Substitutions in a minibinder against the sarcosine oxidase gamma subunit

The surface covered by this 91-residue helical minibinder was a patch of strands and neighboring loops on the sarcosine oxidase gamma subunit from Nitrincola. It mixed aliphatic, aromatic and charged side chains, and the binder's second and third helices lay across it.

Target sequence: MTQLNFERLADWQGWIMTGPDSTSALTGAGLPVPDGPLSALQADAAIVARTGRDEFMVFMPSGGSAPVGEWCFQRHDTIFRLSGADWLAVMAQLCQFDFRQMRPGDWQMLAVAGINCWLYAPADRPDTLLLGCDPGFSAYLAHTFEAVINDVGQTSVDRGDV

Starting binder sequence: GLKRKLQIAMAILKNMIAKVKVEHEPELFRILFLVQAIYDKLMKNPDDPAIIKKLEGALKYMLDQAIDYVKELNEDYGYDFDVEALEDLMN

Modelled complex:
């Protein structure tokens, strides 16, 4: 039996930040600053990804303090969590990137089922991938993931996997 | 205007994303996500001159990075993307 779980995370807020003052804006808000591009840190419930030299994406549960910077823009991403031992098999059907290369704390920005997504491997949750997209694609991605998860589950049952 | 420049920038970035190898997608996506956020902010504040001026600055900052990366893609990886199309949006 395949042990995959796919769910939308509710009540999150997000920002994208650019510009030379972005690091100071993060530290002023008490948020961590990842060292390199395409990496993320998590502090309490907040996730901060470095996407470029002076660029970040920030996500946190509703009620947290927004970073304040010259070019800090709110985002309304739909966020999904995919978890379970077979999550690599699911992603192999949906994205050309080899997710076996993804390490805890890695951040990626890739086409998933043809949709521009960000992806995060939480350092504290093995066999888990977060992904985010524009809310206009949330229903399409949810439907697509559910179909692929069902296909992966059917394949595991047919082989008799434990 | 700014709305039109943002629309053209997003169209150019999406076209490039559709044509590049997967290892070149993340840099284009990060720029696209920022340009989209600028566009969304503009659409929620279409008549605020101070916001529009701030967004113009943000767009120029992102376009400068896009131009640098597209030059790298063309020179180092053999693509033939139109750098002048992006440069025209700076002015």
């Amino acid at each position: 039996m395949t042990q995959l779980n796919f769910e939308r995370l509710a009540d999150w807020q997000g920002w994208i930040m650019t510009g030379p003052d972005s690091t100071s804006a993060l530290t002023g808000a008490g948020l961590p600053v990842p060292d390199g591009p395409l990496s993320a840190l998590q502090a309490d419930a907040a996730i901060v990804a470095r996407t470029g030299r002076d660029e970040f994406m920030v996500f946190m549960p509703s009620g947290g303090s927004a970073p304040v910077g010259e070019w800090c823009f709110q985002r309304h991403d739909t966020i999904f969590r995919l978890s379970g031992a077979d999550w690599l098999a699911v992603m192999a059907q949906l994205c050309q990137f080899d997710f076996r290369q993804m390490r805890p704390g890695d951040w990626q920005m890739l086409a998933v089922a043809g949709i521009n997504c960000w992806l995060y491997a939480p350092a504290d949750r093995p066999d888990t991938l977060l992904l985010g997209c524009d809310p206009g694609f949330s229903a399409y991605l949810a439907h697509t993931f559910e179909a692929v998860i069902n296909d992966v589950g059917q394949t595991s049952v047919d082989r008799g996997d434990v | 205007g700014l709305k039109r420049k943002l629309q053209i920038a997003m169209a150019i970035l999406k076209n490039m994303i559709a044509k590049v190898k997967v290892e070149h997608e993340p840099e284009l996506f990060r720029i696209l996500f920022l340009v989209q956020a600028i566009y969304d902010k503009l659409m929620k504040n279409p008549d605020d001159p101070a916001i529009i001026k701030k967004l113009e600055g943000a767009l120029k900052y992102m376009l400068d990075q896009a131009i640098d990366y597209v030059k790298e893609l063309n020179e180092d990886y053999g693509y033939d993307f139109d750098v002048e199309a992006l440069e025209d949006l700076m002015n």

Every structure and every verdict on binding below came from computation, with nothing measured at the bench. Each design was made from the current lead, the best sequence up to that point, and compared with it.

1. The predicted effect of E25Q was that binding became neither stronger nor weaker. Binder E25, in helix 2, made a hydrogen bond to the backbone of target A111, and glutamine made it too, suggesting that the negative charge was dispensable. The starting sequence remained the current lead.

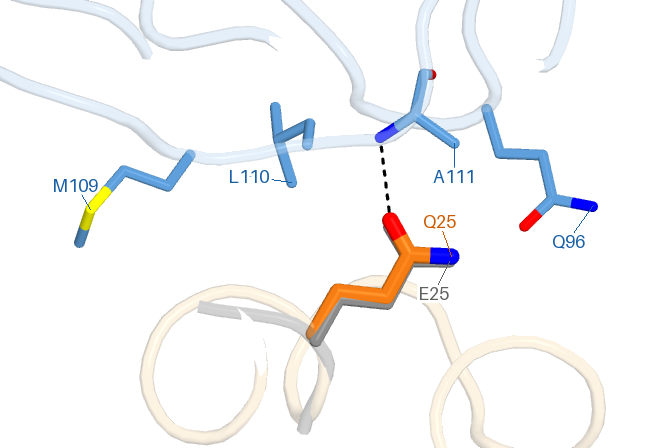
E25Q, with the old side chain in gray, the new one in orange and target Q96, M109, L110 and A111 in blue. Each close-up shows one of several predicted models, with close polar atoms joined by dashes; the text counts only contacts that most of the models share.

2. The F33Q variant was predicted to associate far less readily than the current lead. Binder F33, in helix 2, nestled among target M57, R75, M109, N116, C117 and W118, with a backbone hydrogen bond to R75. Of these, glutamine reached only M109, probably because a flexible polar amide could not fill the space of an aromatic ring.

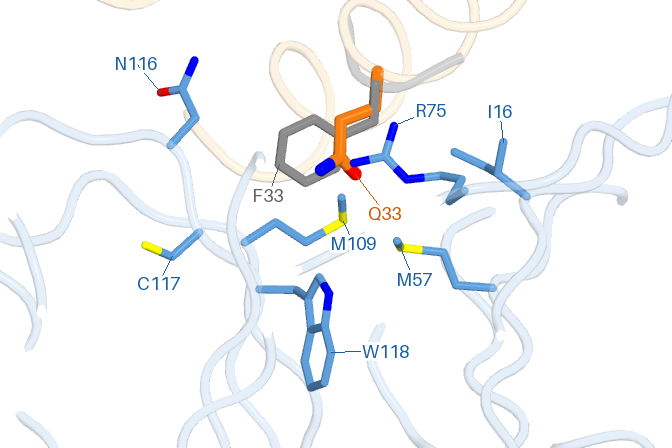
F33Q amid target residues including M57, R75, M109 and W118.

3. Swapped into the current lead, F33L impaired modelled binding. Leucine touched target I16, M57 and M109 but gave up the ring's contacts with R75, N116, C117 and W118. The penalty was milder than for glutamine, which suggested that hydrophobicity met part of this site's needs and that size and shape supplied the rest.

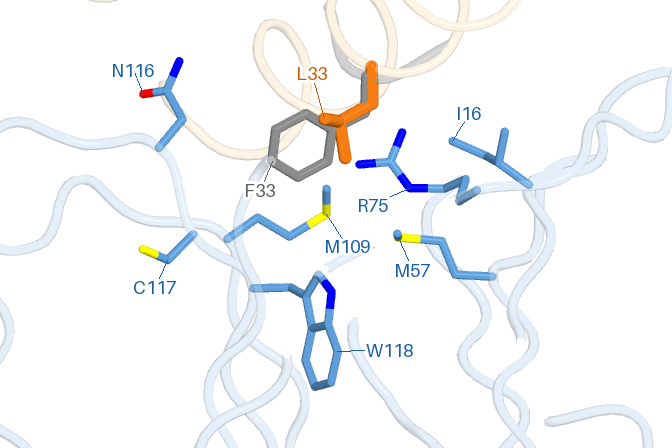
F33L with target residues including I16, M57, M109 and N116.

4. The expected effect of F33D was that binding became much weaker. Aspartate formed a salt bridge with target R75 and touched I16, but abandoned the ring's other partners. An ion pair apparently could not repay the lost packing and the cost of drawing a carboxylate out of water.

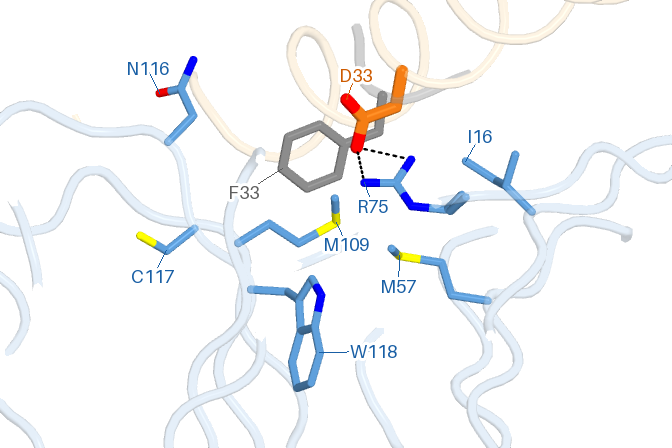
F33D near target residues including I16, M57, R75 and M109.

5. The M62R variant was computed to associate far less readily than the current lead. Binder M62, in helix 3, rested against target T18 and E55. Although arginine might seem a natural partner for that glutamate, the variant could not be placed reliably on the target, leaving no new contacts to explain the result.

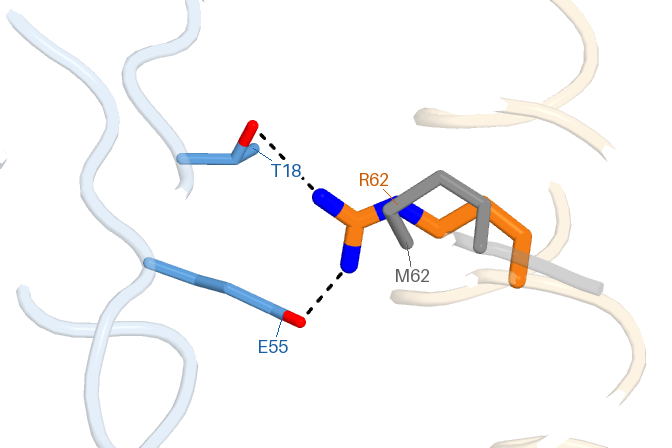
M62R alongside target T18 and E55.

6. Introduced into the current lead, Q65F weakened predicted binding. Binder Q65, in helix 3, hydrogen-bonded to target E55, whereas phenylalanine, with no side-chain donor, found no lasting partner. Binder Y61 and M62 also lost touch with target T18, so the disturbance seemed to spread along the helix.

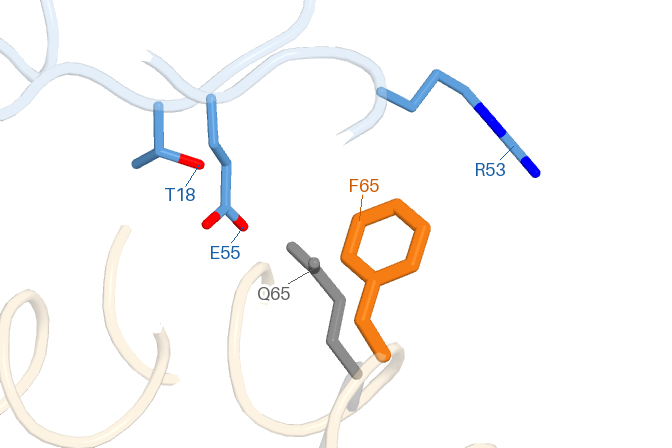
Q65F with target T18, R53 and E55.

7. The modelled effect of Q65M was that binding became much weaker. Methionine lay against target E55 but could not replace glutamine's hydrogen bond. Both substitutions at binder position 65 thus pointed to a need for a polar donor, although the contacts did not explain why methionine fared worse than phenylalanine.

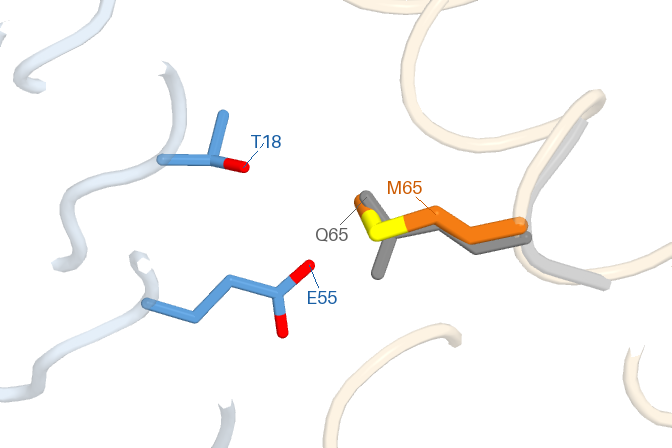
Q65M next to target T18 and E55.

8. The L32R variant was expected to associate less readily than the current lead. Binder L32, in helix 2, only grazed target N116, while arginine formed a salt bridge with target D134. Elsewhere, binder L34 replaced A37 against target F73, binder K44 lost its hydrogen bond to target H76, and binder Y61 left target T18. These shifts may have outweighed the new ion pair.

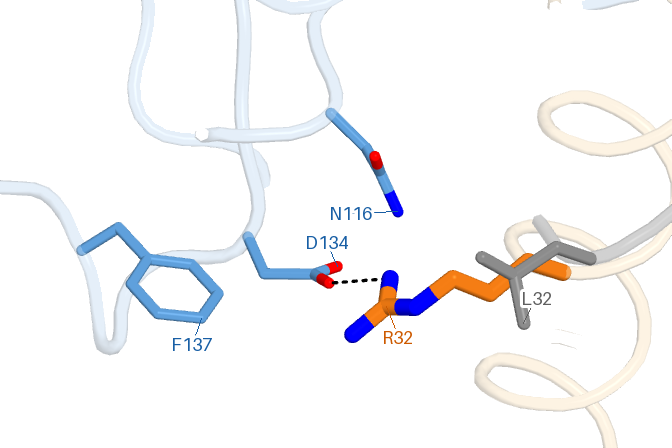
L32R with target N116, D134 and F137.

9. Placed in the current lead, E25D did not appreciably alter computed binding. The shorter acid lost the hydrogen bond to the backbone of target A111 and merely brushed M109, L110 and A111. That bond therefore seemed to contribute little, and the substitution was not kept.

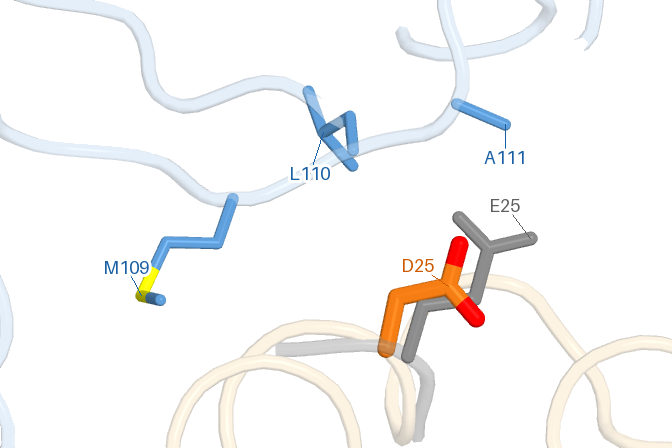
E25D beside target M109, L110 and A111.

10. The predicted effect of P26S was that binding stayed about the same. Binder P26, in helix 2, sat against target L38 and L110. Serine touched target L38 and M109 and hydrogen-bonded to Q108 and the M109 backbone. The added bonds may simply have replaced bonds to water, and proline stayed.

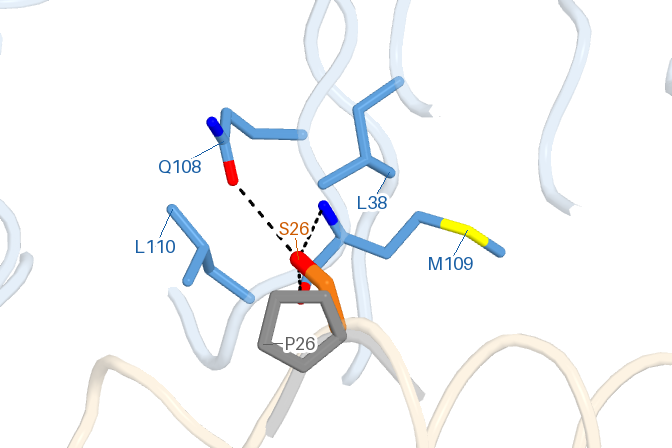
P26S among target L38, Q108, M109 and L110.

11. The E25P variant was modelled as associating less readily than the current lead. Proline lost the bond to target A111 and held no persistent contact, while binder K41 and K54 lost their packing against target F73 and W71, respectively. Since aspartate had shed the same bond harmlessly, the likelier cause was proline's restricted backbone shifting how the helices sat.

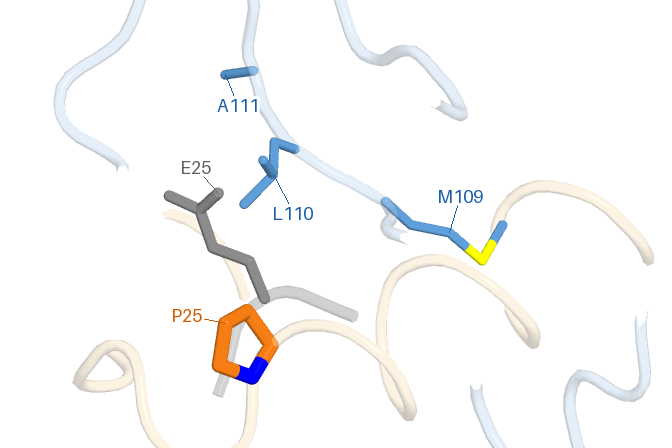
E25P near target M109, L110 and A111.

12. Swapped into the current lead, L34T boosted predicted binding. Binder L34, in helix 2, had pressed against target I16, T18 and E55. Threonine retained I16 and hydrogen-bonded to E55, its methyl and hydroxyl groups plausibly suiting this boundary between nonpolar and charged surface. The gain came even though binder F33 lost its bond to target R75 and its contact with W118, and binder Y61 left target T18. This design became the current lead.

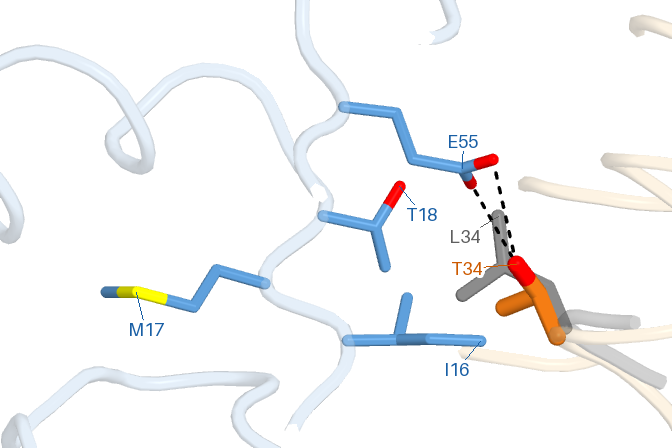
L34T with target I16, M17, T18 and E55.

13. The computed effect of F29I was that binding became stronger. Binder F29, in helix 2, contacted target M109, L110, A111 and N116, and isoleucine kept all but A111. Binder I17, in helix 1, now reached target N116, and binder F33 regained its backbone bond to target R75. The smaller hydrophobe may have let its neighbors settle closer. F29I joined L34T in the current lead.

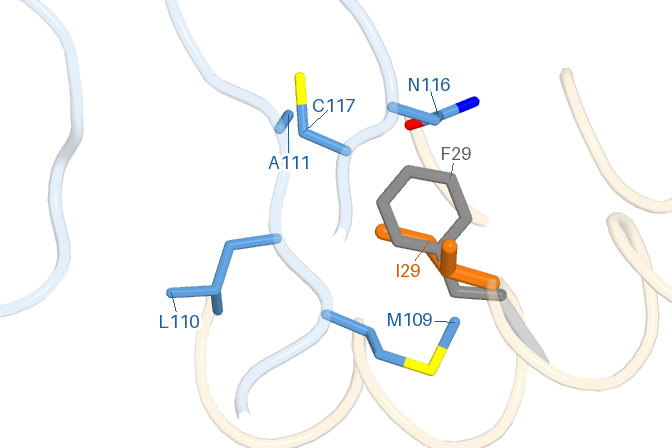
F29I beside target M109, L110, A111, N116 and C117.

14. The G57L variant was predicted to associate about as readily as the current lead. Binder G57, in helix 3, only skimmed target W71, and leucine did no more. The extra hydrophobic bulk apparently found little to cover, so glycine was retained.

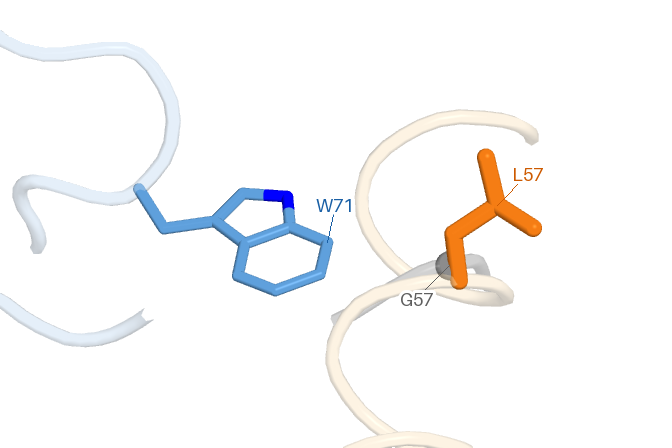
G57L next to target W71.

15. Introduced into the current lead, E25S left modelled binding essentially unchanged. Serine gave up the bond to target A111 and made only glancing contact with M109 and L110. Binder V22 and P26 also lost contact with target Q96 and L110, respectively, suggesting a forgiving part of the interface. Glutamate was kept.

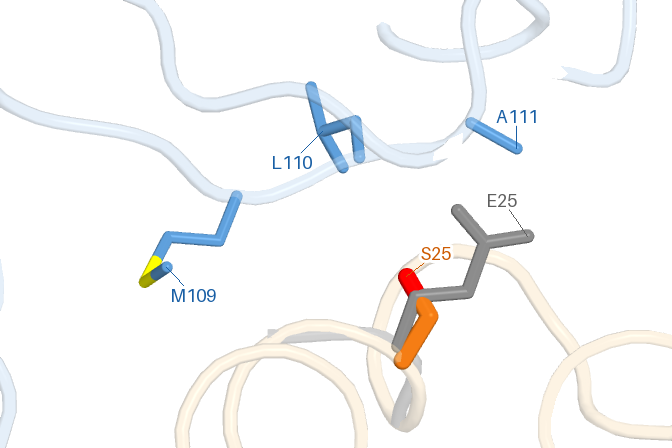
E25S alongside target M109, L110 and A111.

16. The expected effect of F33R was that binding became far weaker. Arginine formed a salt bridge with target D77, but preserved only target M109 from the ring's packing and brought its positive charge close to target R75. Binder Q36 also lost its hydrogen bond to that residue. Lost packing, probably compounded by repulsion, offered an explanation, and the current lead stood.

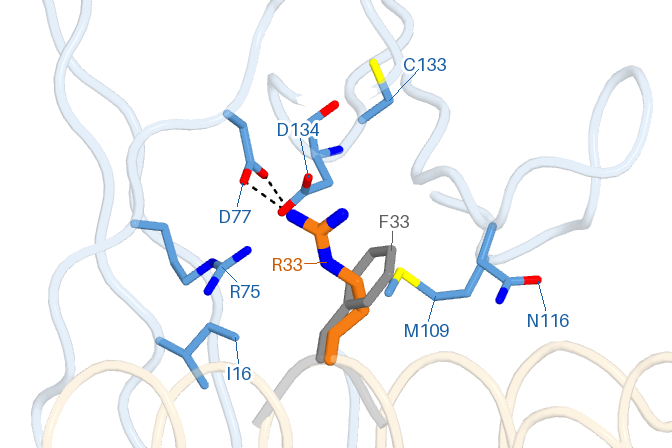
F33R amid target residues including R75, D77, M109 and N116.

The best design overall was F29I+L34T, whose predicted binding was far better than that of the starting sequence and whose interface was modelled with confidence.

Best binder sequence: GLKRKLQIAMAILKNMIAKVKVEHEPELIRILFTVQAIYDKLMKNPDDPAIIKKLEGALKYMLDQAIDYVKELNEDYGYDFDVEALEDLMN

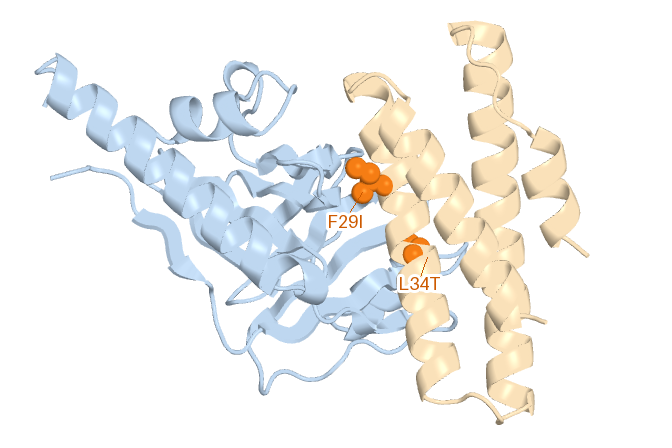
The whole F29I+L34T complex, with the target in pale blue, the binder in pale orange and the substituted side chains as orange spheres.

The predictions favored a binder anchored by helix 2, with phenylalanine at position 33 filling the site around target M57, R75, M109 and W118. Leucine there was worse, and polar or charged replacements were far worse. Nearby, they favored a compact hydrophobe, isoleucine, at binder position 29 against target M109, L110 and N116, and a small hydrogen-bond donor, threonine, at binder position 34 beside target I16 and E55.

Target E55 appeared to prefer polar partners, including the salt bridge from binder R30. The predictions also favored keeping binder M62 and Q65, although these were varied only in the starting sequence and were not among the best design's steady contacts. Binder I38, K41, K54, L55, A58 and Y61 covered the aromatic patch of target W71 and F73, but their own preferences went untested.

Binder position 25 tolerated several polar side chains, position 26 accepted serine and position 57 accepted leucine, all without predicted gain. The choices to avoid were proline at binder position 25, arginine at 32 or 62, hydrophobic replacements at 65, and any salt bridge bought at the expense of the aromatic packing at 33.